Minibinder mutations against a Streptomyces NIPSNAP domain-containing protein

The starting design is a helical minibinder of 87 residues, with no dependable predicted position on its target, a NIPSNAP domain-containing protein from Streptomyces. All structures and outcomes here come from comparing computed models, and none has been measured.

Target sequence: MITEYRRYRCAPDDAPDLEHRFRHLAAPLFAAHGFRVAGAWTPARTGAAGDFLYAVHWSDTQAMAEGWQRFRDDPAWQRGRRHPRYERLRPEITSTAWRPADFLGPAGRR

Starting design: QELSDKEMLELMLREIKEMKRYLKRERRRNHHHHHHHHHHHHHHREEKLAFAEFMVDIFEERIKTTDPRRNRRHFEIFVKYVMSLLQ

Predicted starting complex, target first:
């Protein structure tokens, strides 16, 4: 199992539309594709509009690559992201993938 | 009771058709009431209704192009989501 962390950043003026796209287009499509979204977060500081993080669990790096390929090729995503409300959004997206570490003991069991 | 994938798809498509009909009526009603209104209030309502209609179309595309089993559970989530946009 691996966990991918994806961080989105945009200008504050674009934040309402970016959050709207995530809430109403991306997240429902993640669910439709069976993505295991572990959570989503904003920075703990005030005034952090346009900055958020979410995590996805994948069985391995191949599953991650295939999952994103299916999502990117989904006509619903392609058409939805071109809606006039969203089409100019150009967030900076970073992605890192991590394997479980054993530093805290049996981390895969709670 | 377990419905077949085909039966579930047919039910989802029927509910989508009903939602589309309802949304078209609400948009026409909103257009007929717009005259010398504050443009922010009118634009927000029109945008909300148009977006709901757009999302219904997106869901229809999805259920026709993805695994029916995955759409079954997500259909319930989608209906709740669309209804929340109308409130």
């Amino acid at each position: 199992m691996i966990t991918e962390y994806r961080r989105y950043r945009c200008a504050p003026d674009d934040a309402p539309d970016l959050e709207h796209r995530f809430r109403h287009l991306a997240a429902p499509l993640f669910a439709a594709h069976g993505f295991r979204v572990a959570g989503a977060w904003t920075p703990a500081r005030t005034g952090a509009a346009g900055d958020f993080l979410y995590a996805v669990h994948w069985s391995d790096t191949q599953a991650m690559a295939e999952g994103w390929q299916r999502f990117r090729d989904d006509p619903a995503w392609q058409r939805g992201r071109r809606h006039p409300r969203y089409e100019r959004l150009r967030p900076e997206i970073t992605s890192t993938a991590w394997r479980p570490a054993d530093f805290l003991g049996p981390a895969g069991r709670r | 009771q377990e419905l077949s994938d085909k039966e579930m798809l047919e039910l989802m498509l029927r509910e989508i058709k009903e939602m589309k009909r309802y949304l078209k009526r609400e948009r026409r009603r909103n257009h007929h009431h717009h005259h010398h209104h504050h443009h922010h209030h009118h634009h927000h309502r029109e945008e909300k209704l148009a977006f709901a209609e757009f999302m219904v179309d997106i869901f229809e595309e999805r259920i026709k192009t993805t695994d029916p089993r995955r759409n079954r559970r997500h259909f319930e989530i989608f209906v709740k989501y669309v209804m929340s946009l109308l409130q």

Each round mutates the baseline, meaning the best design so far, and is compared with it.

Round 1 makes F51M in the binder's second helix, and predicted affinity is lower. A flexible chain replaces an aromatic ring, but neither design settles on the target, so no contact explains the drop.

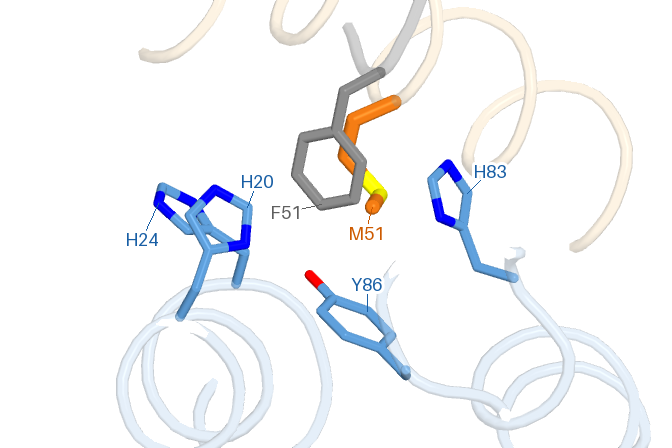
F51M near target His20, His24, His83 and Tyr86, with the old side chain gray, the new one orange and target residues blue. Throughout, dashed lines are the polar contacts of just the one model drawn; the text counts only contacts that most of the models share.

Round 2, F54Y/R62F/R70L/L85F, is predicted to destabilize the complex. It adds a hydroxyl, two rings and a leucine across the second and third helices, removing two positive charges. The placement stays uncertain, and no single mutation can be blamed.

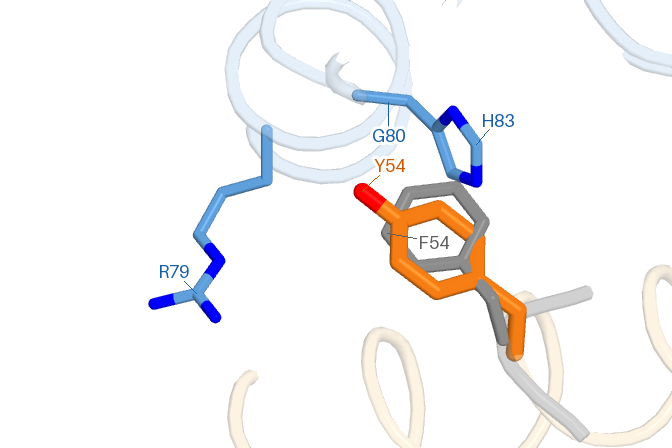
F54Y beside target Arg79, Gly80 and His83.

In round 3, I58M gives lower predicted affinity. This second-helix position loses its branched side chain, but there is no reliable interface to show why that matters.

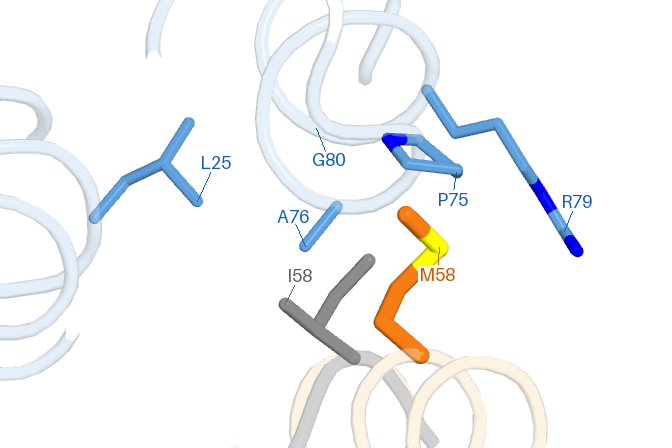
I58M with target Leu25, Pro75, Ala76, Arg79 and Gly80.

Round 4 combines F54M/D57R/R70K/H74R, and predicted affinity is lower. The binder gains positive charge and loses a phenylalanine, still without a defined binding mode. The starting design remains the baseline.

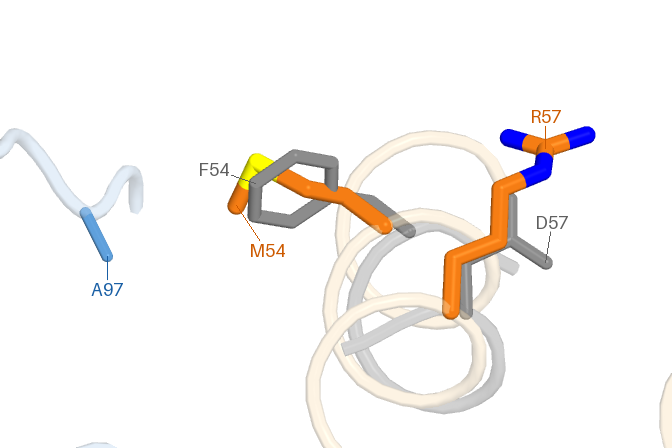
F54M/D57R near target Ala97, with the old binder superimposed on the new pose.

Round 5 brings F51Y/Y81H, which is predicted to stabilize the complex and becomes the baseline. The binder now has a well-defined position. Its Tyr51 lies against target His20, His24, His83 and Tyr86 and hydrogen-bonds to Tyr86. Its His81, in the third helix, touches target His24 and Pro28 and hydrogen-bonds to His24. Rings with polar groups plausibly suit this histidine-rich surface, though the two mutations share the credit.

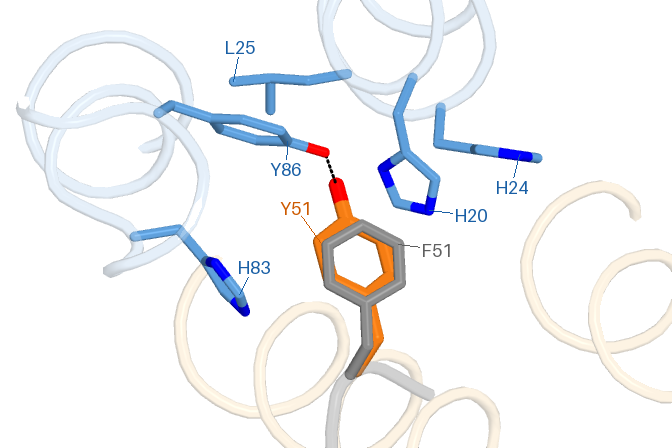
F51Y among target His20, His24, Leu25, His83 and Tyr86.

With Y51W in round 6, predicted affinity is far lower. The clear placement disappears, along with Tyr51's packing and its hydrogen bond to target Tyr86. Tryptophan is bulkier and lacks the hydroxyl, so both shape and bonding may be at fault.

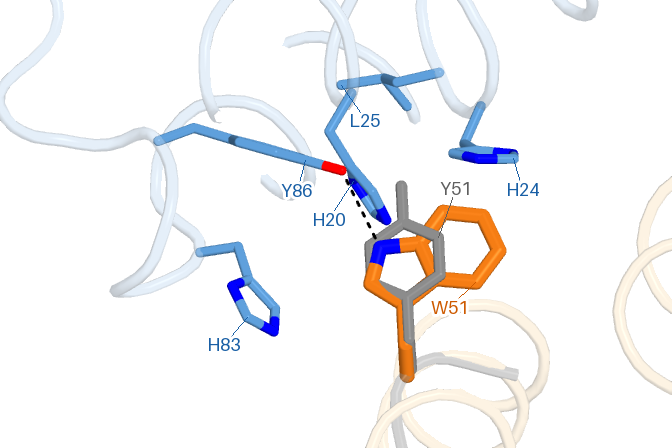
Y51W among target His20, His24, Leu25, His83 and Tyr86.

Round 7's F54H is predicted to destabilize the complex severely. Binder Phe54 rests on target Gly80 and His83, whereas the histidine variant finds no reliable position. Glycine leaves a stretch of helix backbone exposed, which a broad nonpolar ring may cover better than a smaller, polar one.

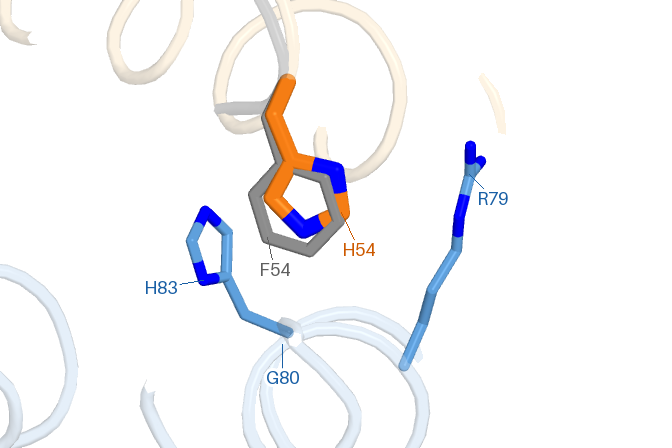
F54H overlaid on the earlier pose, beside target Arg79, Gly80 and His83.

Round 8 makes E61D, and predicted affinity is essentially unchanged. Either acid forms a salt bridge from the second helix to target Arg79, whose long, flexible side chain can presumably reach both. The baseline keeps Glu61.

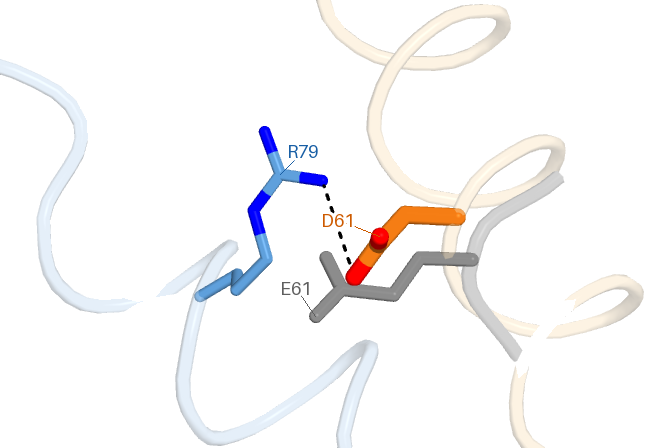
E61D next to target Arg79.

F78M, in round 9, raises predicted affinity and is carried forward. Neither residue at this third-helix position makes a consistent target contact at this stage, so the contacts leave the gain unexplained.

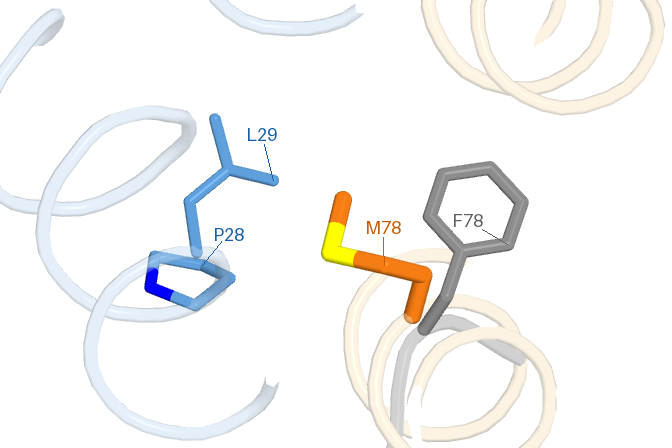
F78M near target Pro28 and Leu29.

In round 10, F54L makes predicted affinity much lower. The model can no longer place the binder with confidence, and the packing on target Gly80 and His83 is lost. Since leucine is also nonpolar, the flat aromatic face of Phe54 probably matters as well as its hydrophobicity.

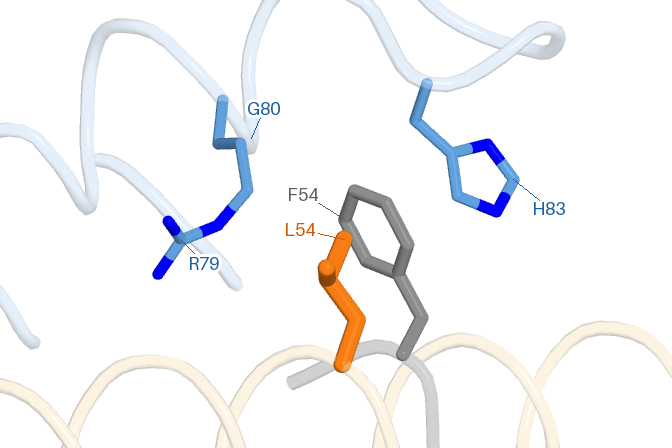
F54L beside target Arg79, Gly80 and His83.

Round 11, T66V, is predicted to stabilize the complex and joins the baseline. A methyl replaces a hydroxyl in the loop between the second and third helices. Neither residue touches the target consistently here, but binder Arg73 now reaches target Ala32, suggesting an indirect effect through the loop.

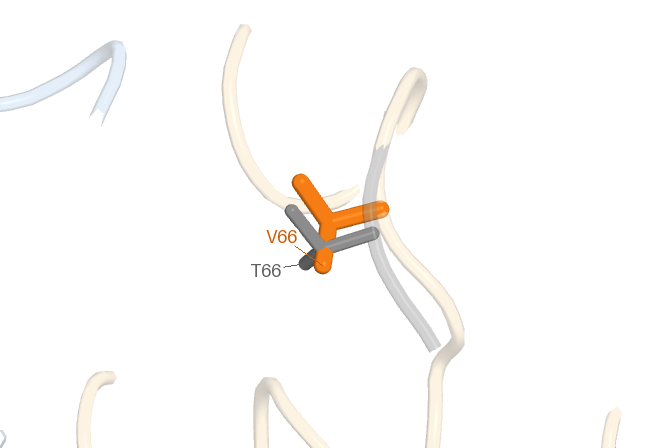
T66V, with no target residue close enough to draw.

Round 12 makes I58H, and predicted affinity is far lower. Binder Ile58 sits against target Ala76 and Arg79, while the histidine variant has no settled position. A polar ring is probably a poor match for an alanine methyl and the aliphatic stem of an arginine.

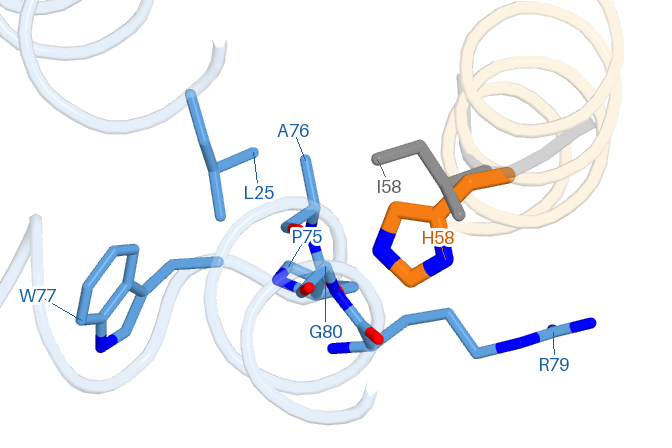
I58H overlaid on the earlier pose, with target Leu25, Pro75, Ala76, Trp77, Arg79 and Gly80.

The pair F54K/E61M in round 13 is predicted to destabilize the complex greatly. It removes both the ring over target Gly80 and His83 and the acid paired with target Arg79, and the placement becomes uncertain. Lysine near that arginine may add repulsion, but these effects cannot be separated.

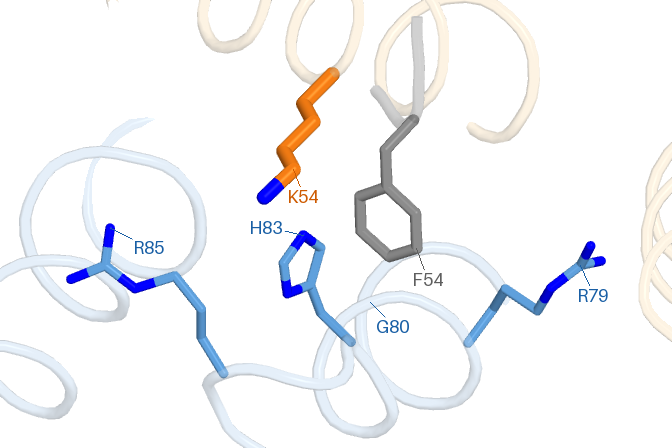
F54K overlaid on the earlier pose, near target Arg79, Gly80, His83 and Arg85.

After R70K in round 14, predicted affinity is higher, and the mutation is kept. The third-helix position stays positive and has no persistent target contact either way, so the cause is unclear. The same mutation was part of round 4, showing that a group's outcome need not apply to each member.

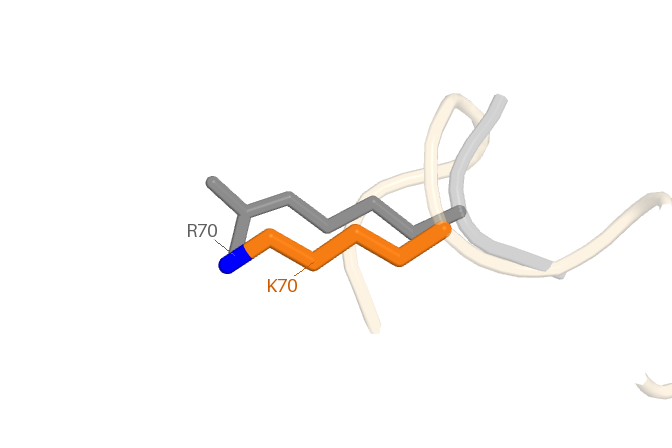
R70K, with no target residue within drawing range.

Round 15 pairs F59N/R73K, and predicted affinity is much lower. Binder Phe59 packs against target Leu29 and Ala76, while binder Arg73 touches target Ala32 and hydrogen-bonds to the backbone of Ala31 and Ala32. Neither replacement holds a contact. Binder Tyr51 also loses a hydrogen bond to the target's His24 backbone, and Val66 and Ile77 leave target Pro75 and Pro28, respectively. New packing by binder Met55 on target Leu25, and Met78 on Pro28 and Leu29, apparently cannot compensate.

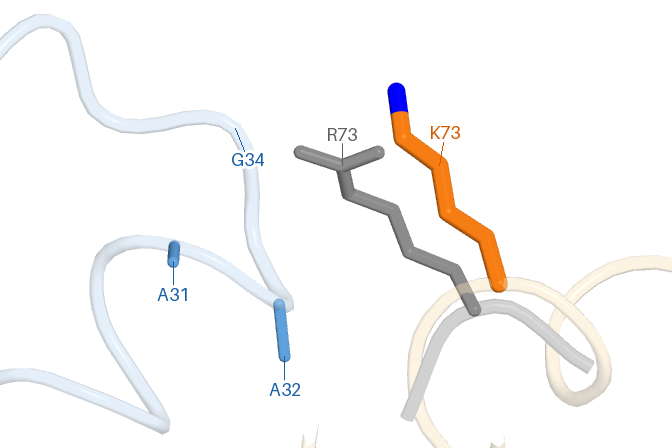
R73K near target Ala31, Ala32 and Gly34.

Round 16, I58V/T65K/H74F/V79T, is predicted to stabilize the complex and becomes the baseline. Binder His74 had touched target Ala32 and His33 and hydrogen-bonded to His33 and Asp74. Phe74 instead covers target Leu29, Ala32 and Ala76, a nonpolar patch that should suit its ring. Binder Val58 keeps the isoleucine's contacts with Ala76 and Arg79, Lys65 gains one with target Pro75, and position 79 still has no steady partner.

Elsewhere, binder Met55 gains target Leu25, and Arg62 gains Pro75 and Ala76. Binder Phe59 leaves Leu29 and Ala76, and Arg73 loses its hydrogen bond to the Ala32 backbone. Phe74 thus seems to take over Phe59's role, although none of the four mutations is tested alone.

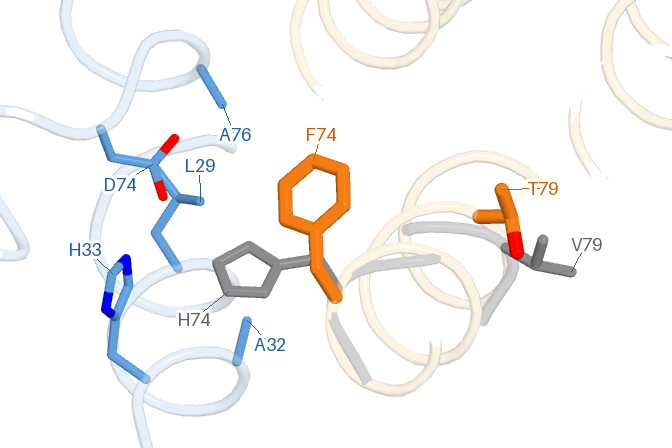
H74F/V79T with target Leu29, Ala32, His33, Asp74 and Ala76.

This design is the best overall, with a confidently modelled interface and far higher predicted affinity than the start. It carries F51Y/I58V/T65K/T66V/R70K/H74F/F78M/V79T/Y81H.

Final design: QELSDKEMLELMLREIKEMKRYLKRERRRNHHHHHHHHHHHHHHREEKLAYAEFMVDVFEERIKKVDPRKNRRFFEIMTKHVMSLLQ

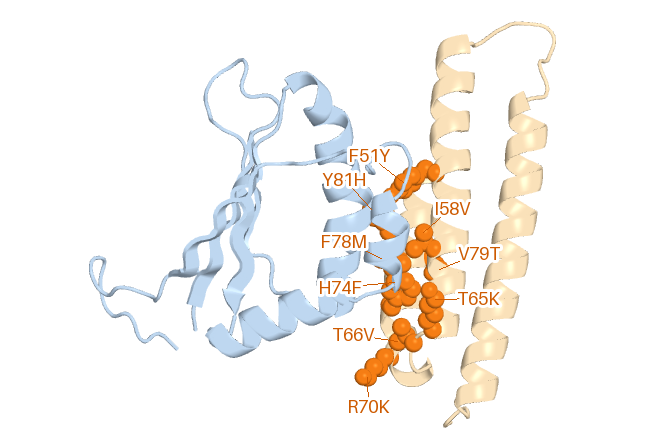
The whole final complex, with the target pale blue, the binder pale orange and side chains that differ from the start as orange spheres.

The predictions favor a binder with polar rings against the target's histidines and nonpolar side chains across the neighboring helical surface. Binder Tyr51 packs among target His20, His24, His83 and Tyr86, hydrogen-bonding to Tyr86 and the His24 backbone, while binder His81 bonds to His24 from the third helix. Position 54 favors phenylalanine over target Gly80 and His83, and position 58 a branched aliphatic residue against Ala76 and Arg79.

Binder Met55, Phe74, Ile77 and Met78 cover the nonpolar patch formed by target Leu25, Pro28, Leu29, Ala31, Ala32 and Ala76, and binder Arg62, Lys65 and Val66 lie against target Pro75. Either acid at binder position 61 pairs with target Arg79, and binder Arg62 forms a salt bridge with target Asp74.

The models argue against tryptophan at 51, histidine or leucine at 54, histidine at 58, and the pairs F54K/E61M and F59N/R73K. Methionine at 51 or 58 is also disfavored, on weaker evidence from designs without a settled position.